Student: Which surface of the target does the binder cover?

Tutor: A largely helical face of a bacterial OmpA-like domain-containing protein, with exposed hydrophobic side chains bordered by charged ones. Every structure and binding effect discussed here is computed, not measured.

Student: The target is: MVPARRPRGGVYELEIVDEAGLDLSVEFDADALLAALTKDGRVALYGILFDVDRATRQPGSGEVLDTIASIMSAQPGLRLEVQGHTDSTGTAERNRTLSQERAAAVVSVLQLYGVDASRLEARGFGPDQPIGDNSTENGRQRNRRVELVRLP

The starting nanobody is: QVQLQESGGGLVQAGGSLRLTCALSERDVSGYIVGWFRQPPGKEREFVASLFLLNGVKHYTDSVKGRFTISRDNAENTLYLQMNSLKTEDTAVYYCAAVDRMISGIGRNAIYWGQGTQVTVSS

This is the structural model for those sequences.
């Protein structure tokens, strides 16, 4: 069984191929994530999905956060701002609060993984930094994201 | 979904010791990272210690290294925080926390939290 890895712009998935078949639901590329952080100082993550009103178990979310912790362990000087972003559905005030809470939850998970608190910051932007067209579902999906931004 | 219940908090003089206990309700927690956070009066919740239940790897915030020990019993459903050489700055509500490292959605409720137990260290 040989895993295949391919970058997908701002989306990182690990493609796992077992002995009997191919799992097409998850594709993750740790090298692409690190490269984006190095080149752009930021990367958008879509494998960390949230339910508006509760935690939702998502396949692969743990692997993404584990990879982030591993990268930070390998680079002791790396500091990250975890940024929560939403689409424009609902009120901006509620979305800023929700995105802040989601960013803080990611930071808490990374701390449980052993990342020092001084290396992490959490910030919620709600719908204020769209990267897609909020009038379409595809654009709203692009806006519902967590970004990792390298801090100086 | 795991449920967490803390106990063992109380009032203690500086230099003293307490052991906090966190009961875990889930039968198979082997893929979980579990740990402790604390919220000092008037401050935000802060990380204290963690334990990856699969391989036993532990992490501590700097201010508690050498004084606090995170551990589990052989039944694997109880997590402990042994707190020695307590200081007044350790006064806080202590929360047990857990995350399923293998499969988890991350949001405001992605981390499972206990209700908290008060630790008060008097000088």
């Amino acid at each position: 069984m040989v895993p295949a890895r391919r970058p997908r712009g701002g989306v990182y998935e690990l493609e796992i191929v077992d002995e009997a078949g191919l799992d097409l639901s998850v594709e993750f590329d740790a090298d692409a994530l690190l490269a984006a952080l190095t080149k752009d100082g930021r990367v958008a993550l879509y494998g960390i999905l949230f339910d508006v009103d509760r935690a939702t178990r998502q396949p692969g979310s743990g692997e993404v956060l584990d990879t982030i912790a591993s990268i930070m362990s390998a680079q002791p000087g790396l500091r990250l701002e975890v940024q929560g972003h939403t689409d424009s559905t609902g009120t901006a005030e509620r979305n800023r609060t929700l995105s802040q809470e989601r960013a803080a939850a990611v930071v808490s998970v990374l701390q449980l993984y052993g990342v020092d608190a001084s290396r992490l910051e959490a910030r919620g932007f709600g719908p204020d930094q769209p990267i897609g067209d909020n009038s379409t579902e595809n654009g709203r999906q692009r806006n519902r994201r967590v970004e990792l931004v390298r801090l100086p | 979904q795991v449920q967490l219940q803390e106990s063992g908090g109380g009032l203690v003089q500086a230099g003293g010791s307490l052991r906090l206990t966190c009961a875990l309700s889930e039968r198979d927690v082997s893929g979980y990272i579990v740990g402790w956070f604390r919220q000092p009066p008037g401050k935000e919740r802060e990380f204290v210690a963690s334990l990856f239940l699969l391989n036993g790897v532990k992490h501590y915030t700097d201010s508690v290294k050498g004084r606090f020990t995170i551990s589990r019993d052989n039944a694997e459903n109880t997590l402990y925080l042994q707190m020695n050489s307590l200081k007044t700055e350790d006064t806080a509500v202590y929360y047990c926390a857990a995350v399923d490292r293998m499969i988890s959605g991350i949001g405001r409720n992605a981390i499972y939290w206990g209700q908290g137990t008060q630790v008060t260290v008097s000088s």

How do they meet?

Tutor: Numbering each chain sequentially, without an antibody scheme, binder Ile33, Phe37, Phe47, Ser50 and Val99 surround target Leu112. In the binder's CDR3 loop, Asp100 and Arg101 form salt bridges with target Arg57 and Asp66, respectively. Each mutant is compared with the template, the best design so far.

Student: After G35W/G107L, does the binder attach better?

Tutor: No, it is predicted to attach far less well. Binder Gly35 and Gly107 only graze target Leu112 and Phe50, respectively. Bulky replacements may not fit, but the mutant has no reliable pose to inspect.

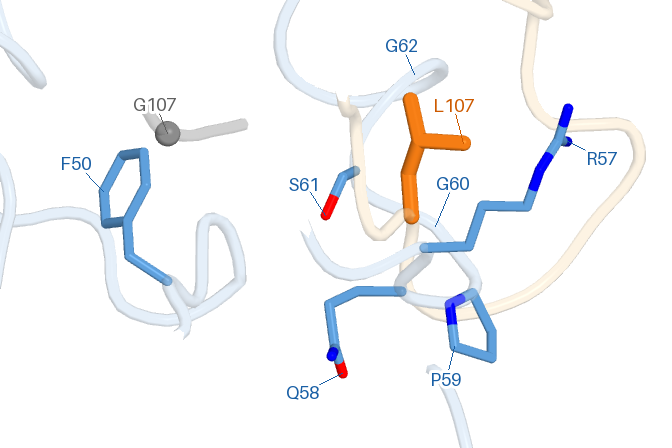
G107L near target Phe50 and Ser61, with the old side chain gray, the new orange and target residues blue. In every panel, a dashed line is a polar contact in that particular model; some don't hold up in repeat predictions, and the text doesn't count them.

Student: Is S104T/I106S a gain or a loss?

Tutor: Seemingly neither; predicted binding is a wash. Binder residue 104 loses its backbone hydrogen bond to target Ser61, and small, polar Ser106 gives up isoleucine's packing against target Leu65, Ala105, Val106 and Val109. The binder docks differently, which may compensate.

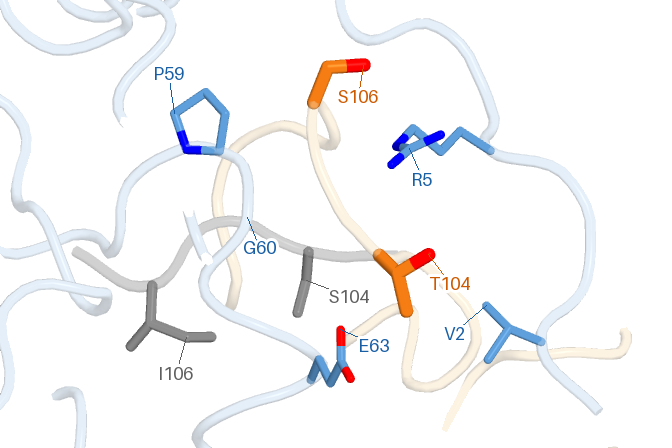
S104T/I106S near target Pro59, Gly60 and Glu63.

Student: What happens to affinity with G35Y/S104K?

Tutor: Predicted affinity falls sharply, and no trustworthy pose emerges. Another ring replacing binder Gly35 suggests crowding near target Leu112, though lysine could also disturb the bond to target Ser61.

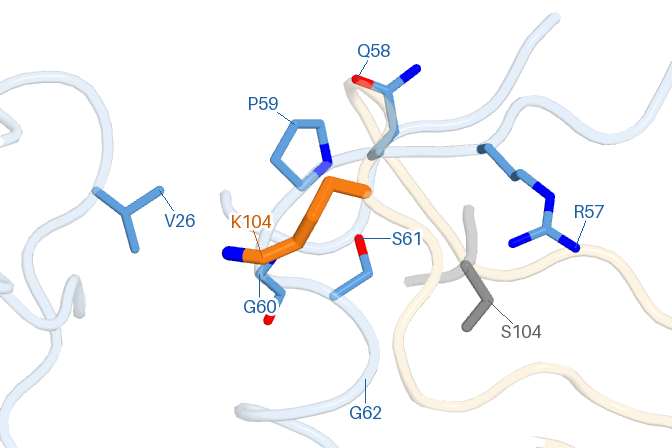
S104K near target Arg57 and Ser61.

Student: Does R108D/I111M make the binder stick better?

Tutor: No, modelled binding stays roughly where it is. Binder residue 108 only skims target Arg102 with either charge. Binder Met111 extends isoleucine's contact with target Val109 to Ser108 and Leu112, without evident benefit. The starting design remains the template.

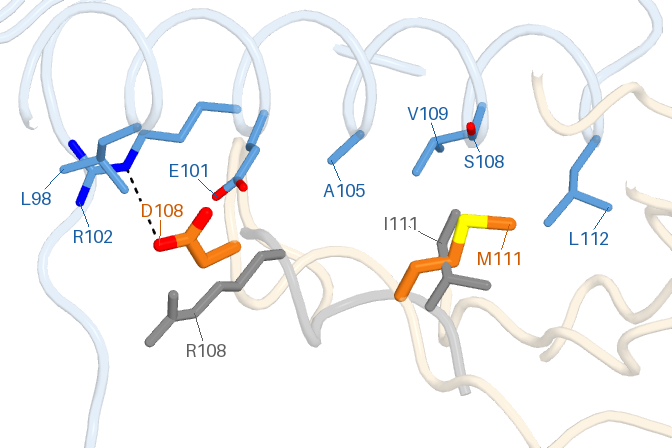
R108D/I111M near target Arg102, Val109 and Leu112.

Student: Does S104T/R108P hurt binding?

Tutor: No, it is predicted to help greatly, and this becomes the template. Binder Pro108 now rests against target Arg102, while Thr104 loses the bond to target Ser61. Binder Phe52 takes over from Arg101 against target Tyr113. Proline may stiffen the loop and relieve repulsion between arginines, but neither swap appears alone, so neither gets sole credit.

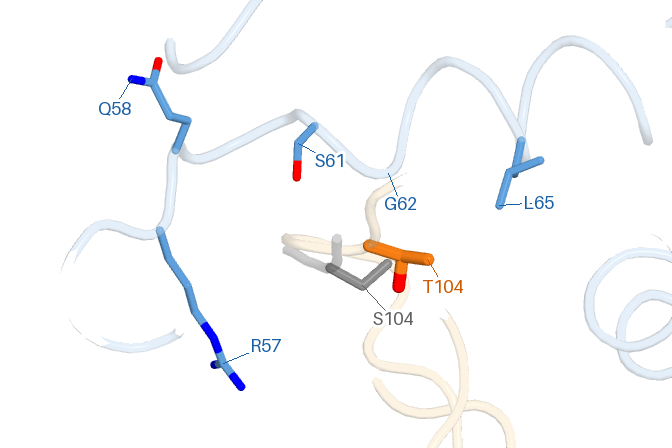
S104T near target Arg57, Ser61 and Leu65.

Student: True or false: G35A/S50N boosts affinity.

Tutor: False; computed affinity drops steeply. Binder Ser50 nestles against target Leu112 and hydrogen-bonds to its backbone. Asn50 keeps that bond and adds one to target Tyr113, but loses the packing. The pose shifts, and binder Phe37 and Phe47 lose target Ser108 and Gln111. Binder Ala35 still hardly reaches the target, yet either enlargement might unsettle a close fit.

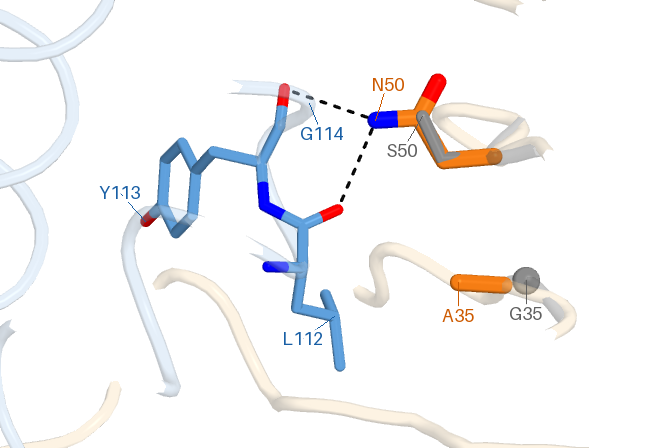
G35A/S50N near target Leu112, Tyr113 and Gly114.

Student: Does the binder attach better after R101F/I106M?

Tutor: No, much less well in the prediction. Binder Phe101 trades the salt bridge with target Asp66 for packing that includes Leu65 and Val109, in a different pose. Binder Ile106, which in this template lies among hydrophobic residues and bonds to the backbone of target Leu49, becomes a methionine with no lasting contact. Either loss could matter.

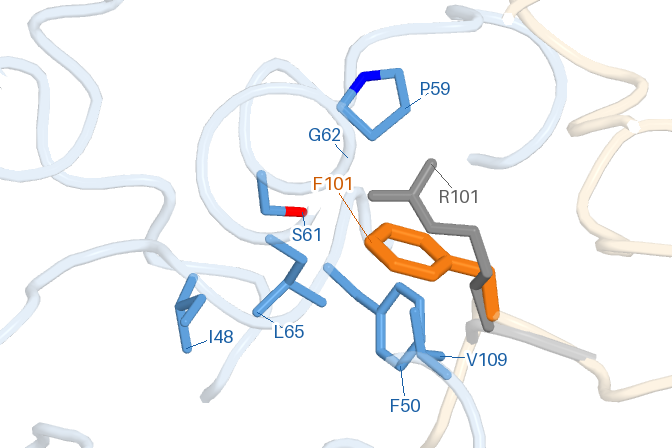
R101F near target Pro59, Leu65 and Val109.

Student: Is G35W/Y112W a gain or a loss?

Tutor: Seemingly a large loss in predicted binding, with no dependable pose. Binder Tyr112 has no stable contact to lose, so suspicion falls on bulk at binder position 35, beside target Leu112, though that remains inference.

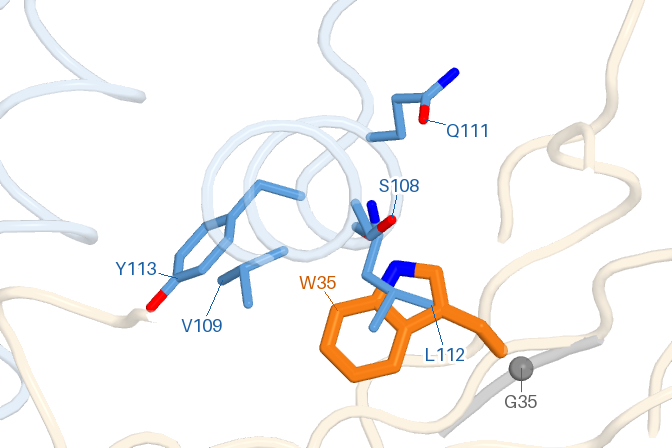
G35W near target Val109, Leu112 and Tyr113.

Student: What does F52R/A110I do to affinity?

Tutor: Predicted affinity rises, and both swaps join the template. Binder Arg52 keeps phenylalanine's contact with target Tyr113 and adds a salt bridge to Asp66. Where alanine only brushes target Val109, binder Ile110 covers target Ala105, Val106 and Val109. Charge pairing and hydrophobic burial may both contribute. As the pose shifts, CDR3 gains backbone bonds to target Ser61 and Glu63, while binder Asp100 loses its salt bridge.

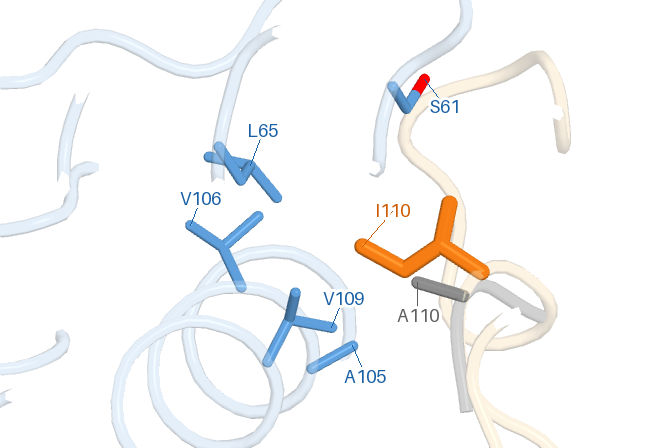
A110I near target Ala105, Val106 and Val109.

Student: Does S50E/R101Q make it stick better?

Tutor: No, modelled binding is far worse, and the pose is uncertain. Glutamate may bury a charge where binder Ser50 meets target Leu112, and neutral glutamine cannot reproduce binder Arg101's salt bridge to target Asp66.

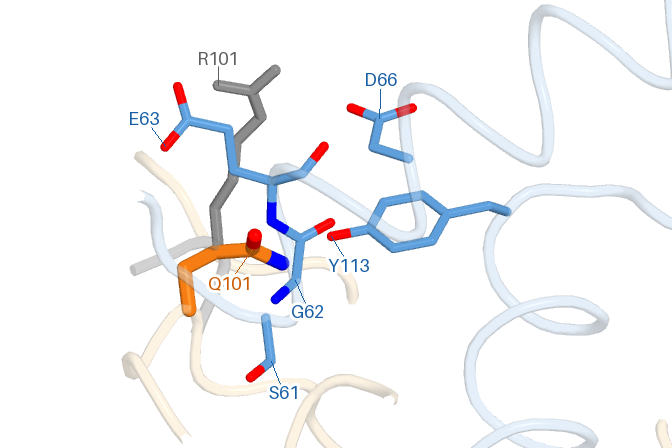
R101Q near target Gly62, Glu63 and Asp66.

Student: Does S50N/R52P hurt binding?

Tutor: Yes, it is predicted to hurt badly. Binder Asn50 retains serine's contacts with target Leu112, but Pro52 loses both target Asp66 and Tyr113, and may distort CDR2. That is a plausible cause, although asparagine features in an earlier loss too.

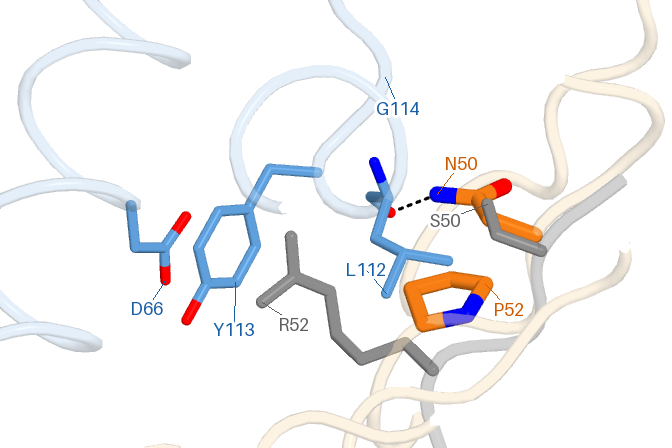
S50N/R52P near target Asp66, Leu112 and Tyr113.

Student: True or false: I33V/V34I raises affinity.

Tutor: False; computed affinity stays level. Binder Val33, one carbon smaller, still lies against target Leu112 and Tyr113, while binder residue 34 remains marginal. These conservative swaps apparently preserve the fit, and are not kept.

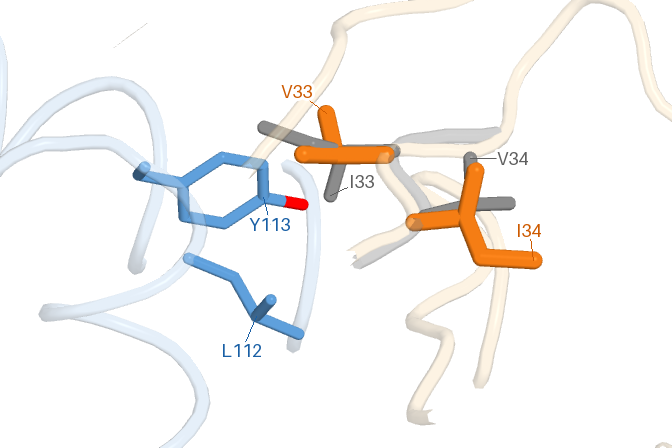
I33V/V34I near target Leu112 and Tyr113.

Student: After I103L/I106M, does it attach better?

Tutor: No, it is expected to attach about as before. Binder residue 103 loses its backbone bond to target Ser61. Binder Met106 leaves isoleucine's site around target Leu45 and Val146, and merely grazes Asp51 and Val52. The contacts don't explain why this costs so little.

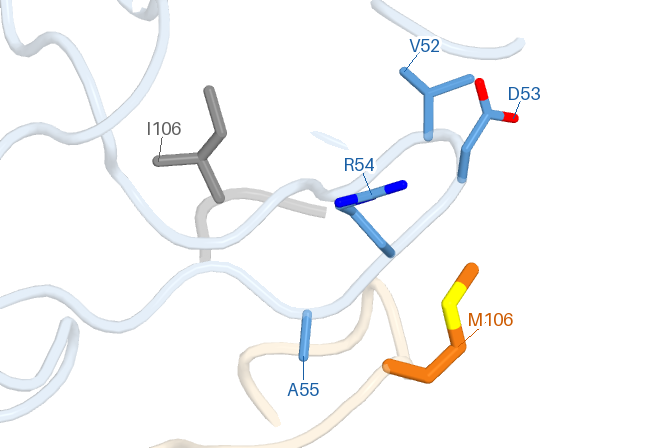
I106M near target Val52 and Asp53.

Student: Is R52H/I106L a gain or a loss?

Tutor: Seemingly a wash, by prediction. Binder His52 scarcely reaches target Asp66 and Tyr113, while Leu106 retains target Leu45 and Val146. Binder His59 picks up target Tyr113, perhaps compensating. So the salt bridge from binder Arg52 appears dispensable here.

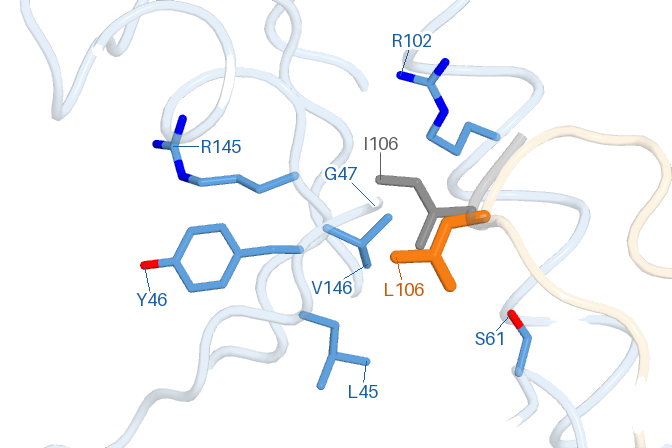
I106L near target Leu45, Arg145 and Val146.

Student: What happens to affinity with G35D/P108T?

Tutor: Predicted affinity falls a long way, leaving no credible pose. Aspartate would put a charge beside hydrophobic target Leu112, and threonine may loosen the loop where binder Pro108 meets target Leu98, Glu101 and Arg102.

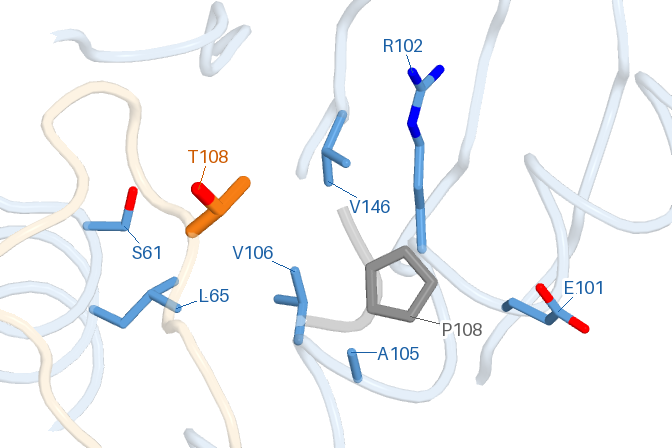
P108T near target Glu101, Arg102 and Ala105.

Student: Does H59R/I103T make it stick better?

Tutor: No, modelled binding hardly moves, so the template stays. Binder Arg59 sits against target Gly114 as histidine does. Binder Thr103 keeps the backbone bond to target Ser61, an interaction that needs no particular side chain.

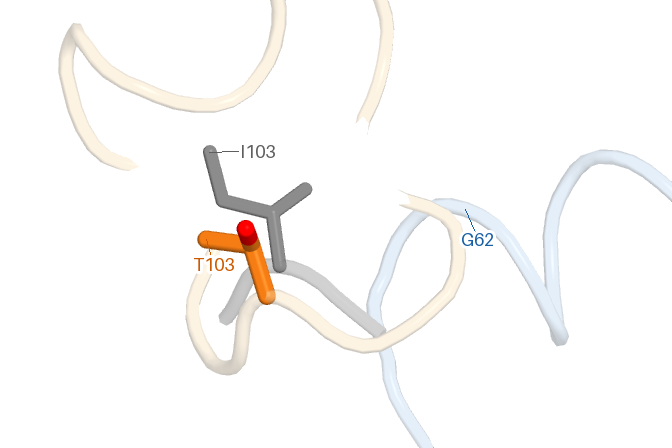
I103T near target Gly62.

Student: Which design is best overall?

Tutor: The one carrying F52R/S104T/R108P/A110I, predicted to bind far better than the start, with a confidently modelled interface: QVQLQESGGGLVQAGGSLRLTCALSERDVSGYIVGWFRQPPGKEREFVASLRLLNGVKHYTDSVKGRFTISRDNAENTLYLQMNSLKTEDTAVYYCAAVDRMITGIGPNIIYWGQGTQVTVSS

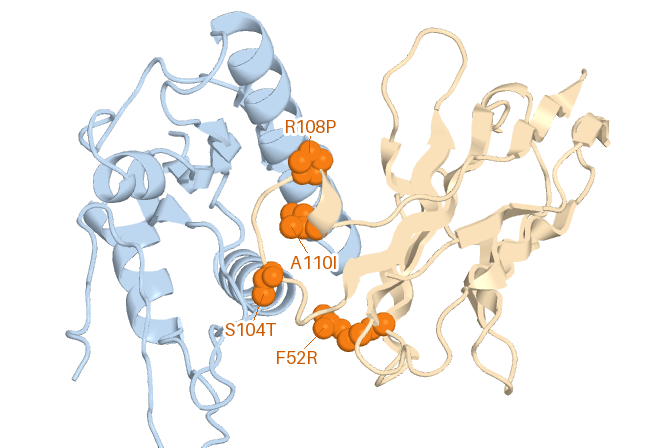
The final complex, target pale blue and binder pale orange, with side chains that differ from the start as orange spheres.

Student: What does this target want from a binder?

Tutor: The predictions favor a hydrophobic collar around target Leu112, made of binder Phe37, Phe47 and isoleucine or valine at 33, with small Gly35 and Ser50 alongside. They favor binder Pro108 and hydrophobic Ile110 along the same target helix, and positive charge facing target Asp66, from binder Arg101 and, less critically, Arg52. Binder positions 59, 103, 106 and 111 tolerate some variation.

They disfavor larger or charged residues at binder positions 35 and 50, proline at 52, and replacing Arg101. Because the swaps come in pairs, each of these preferences remains an inference.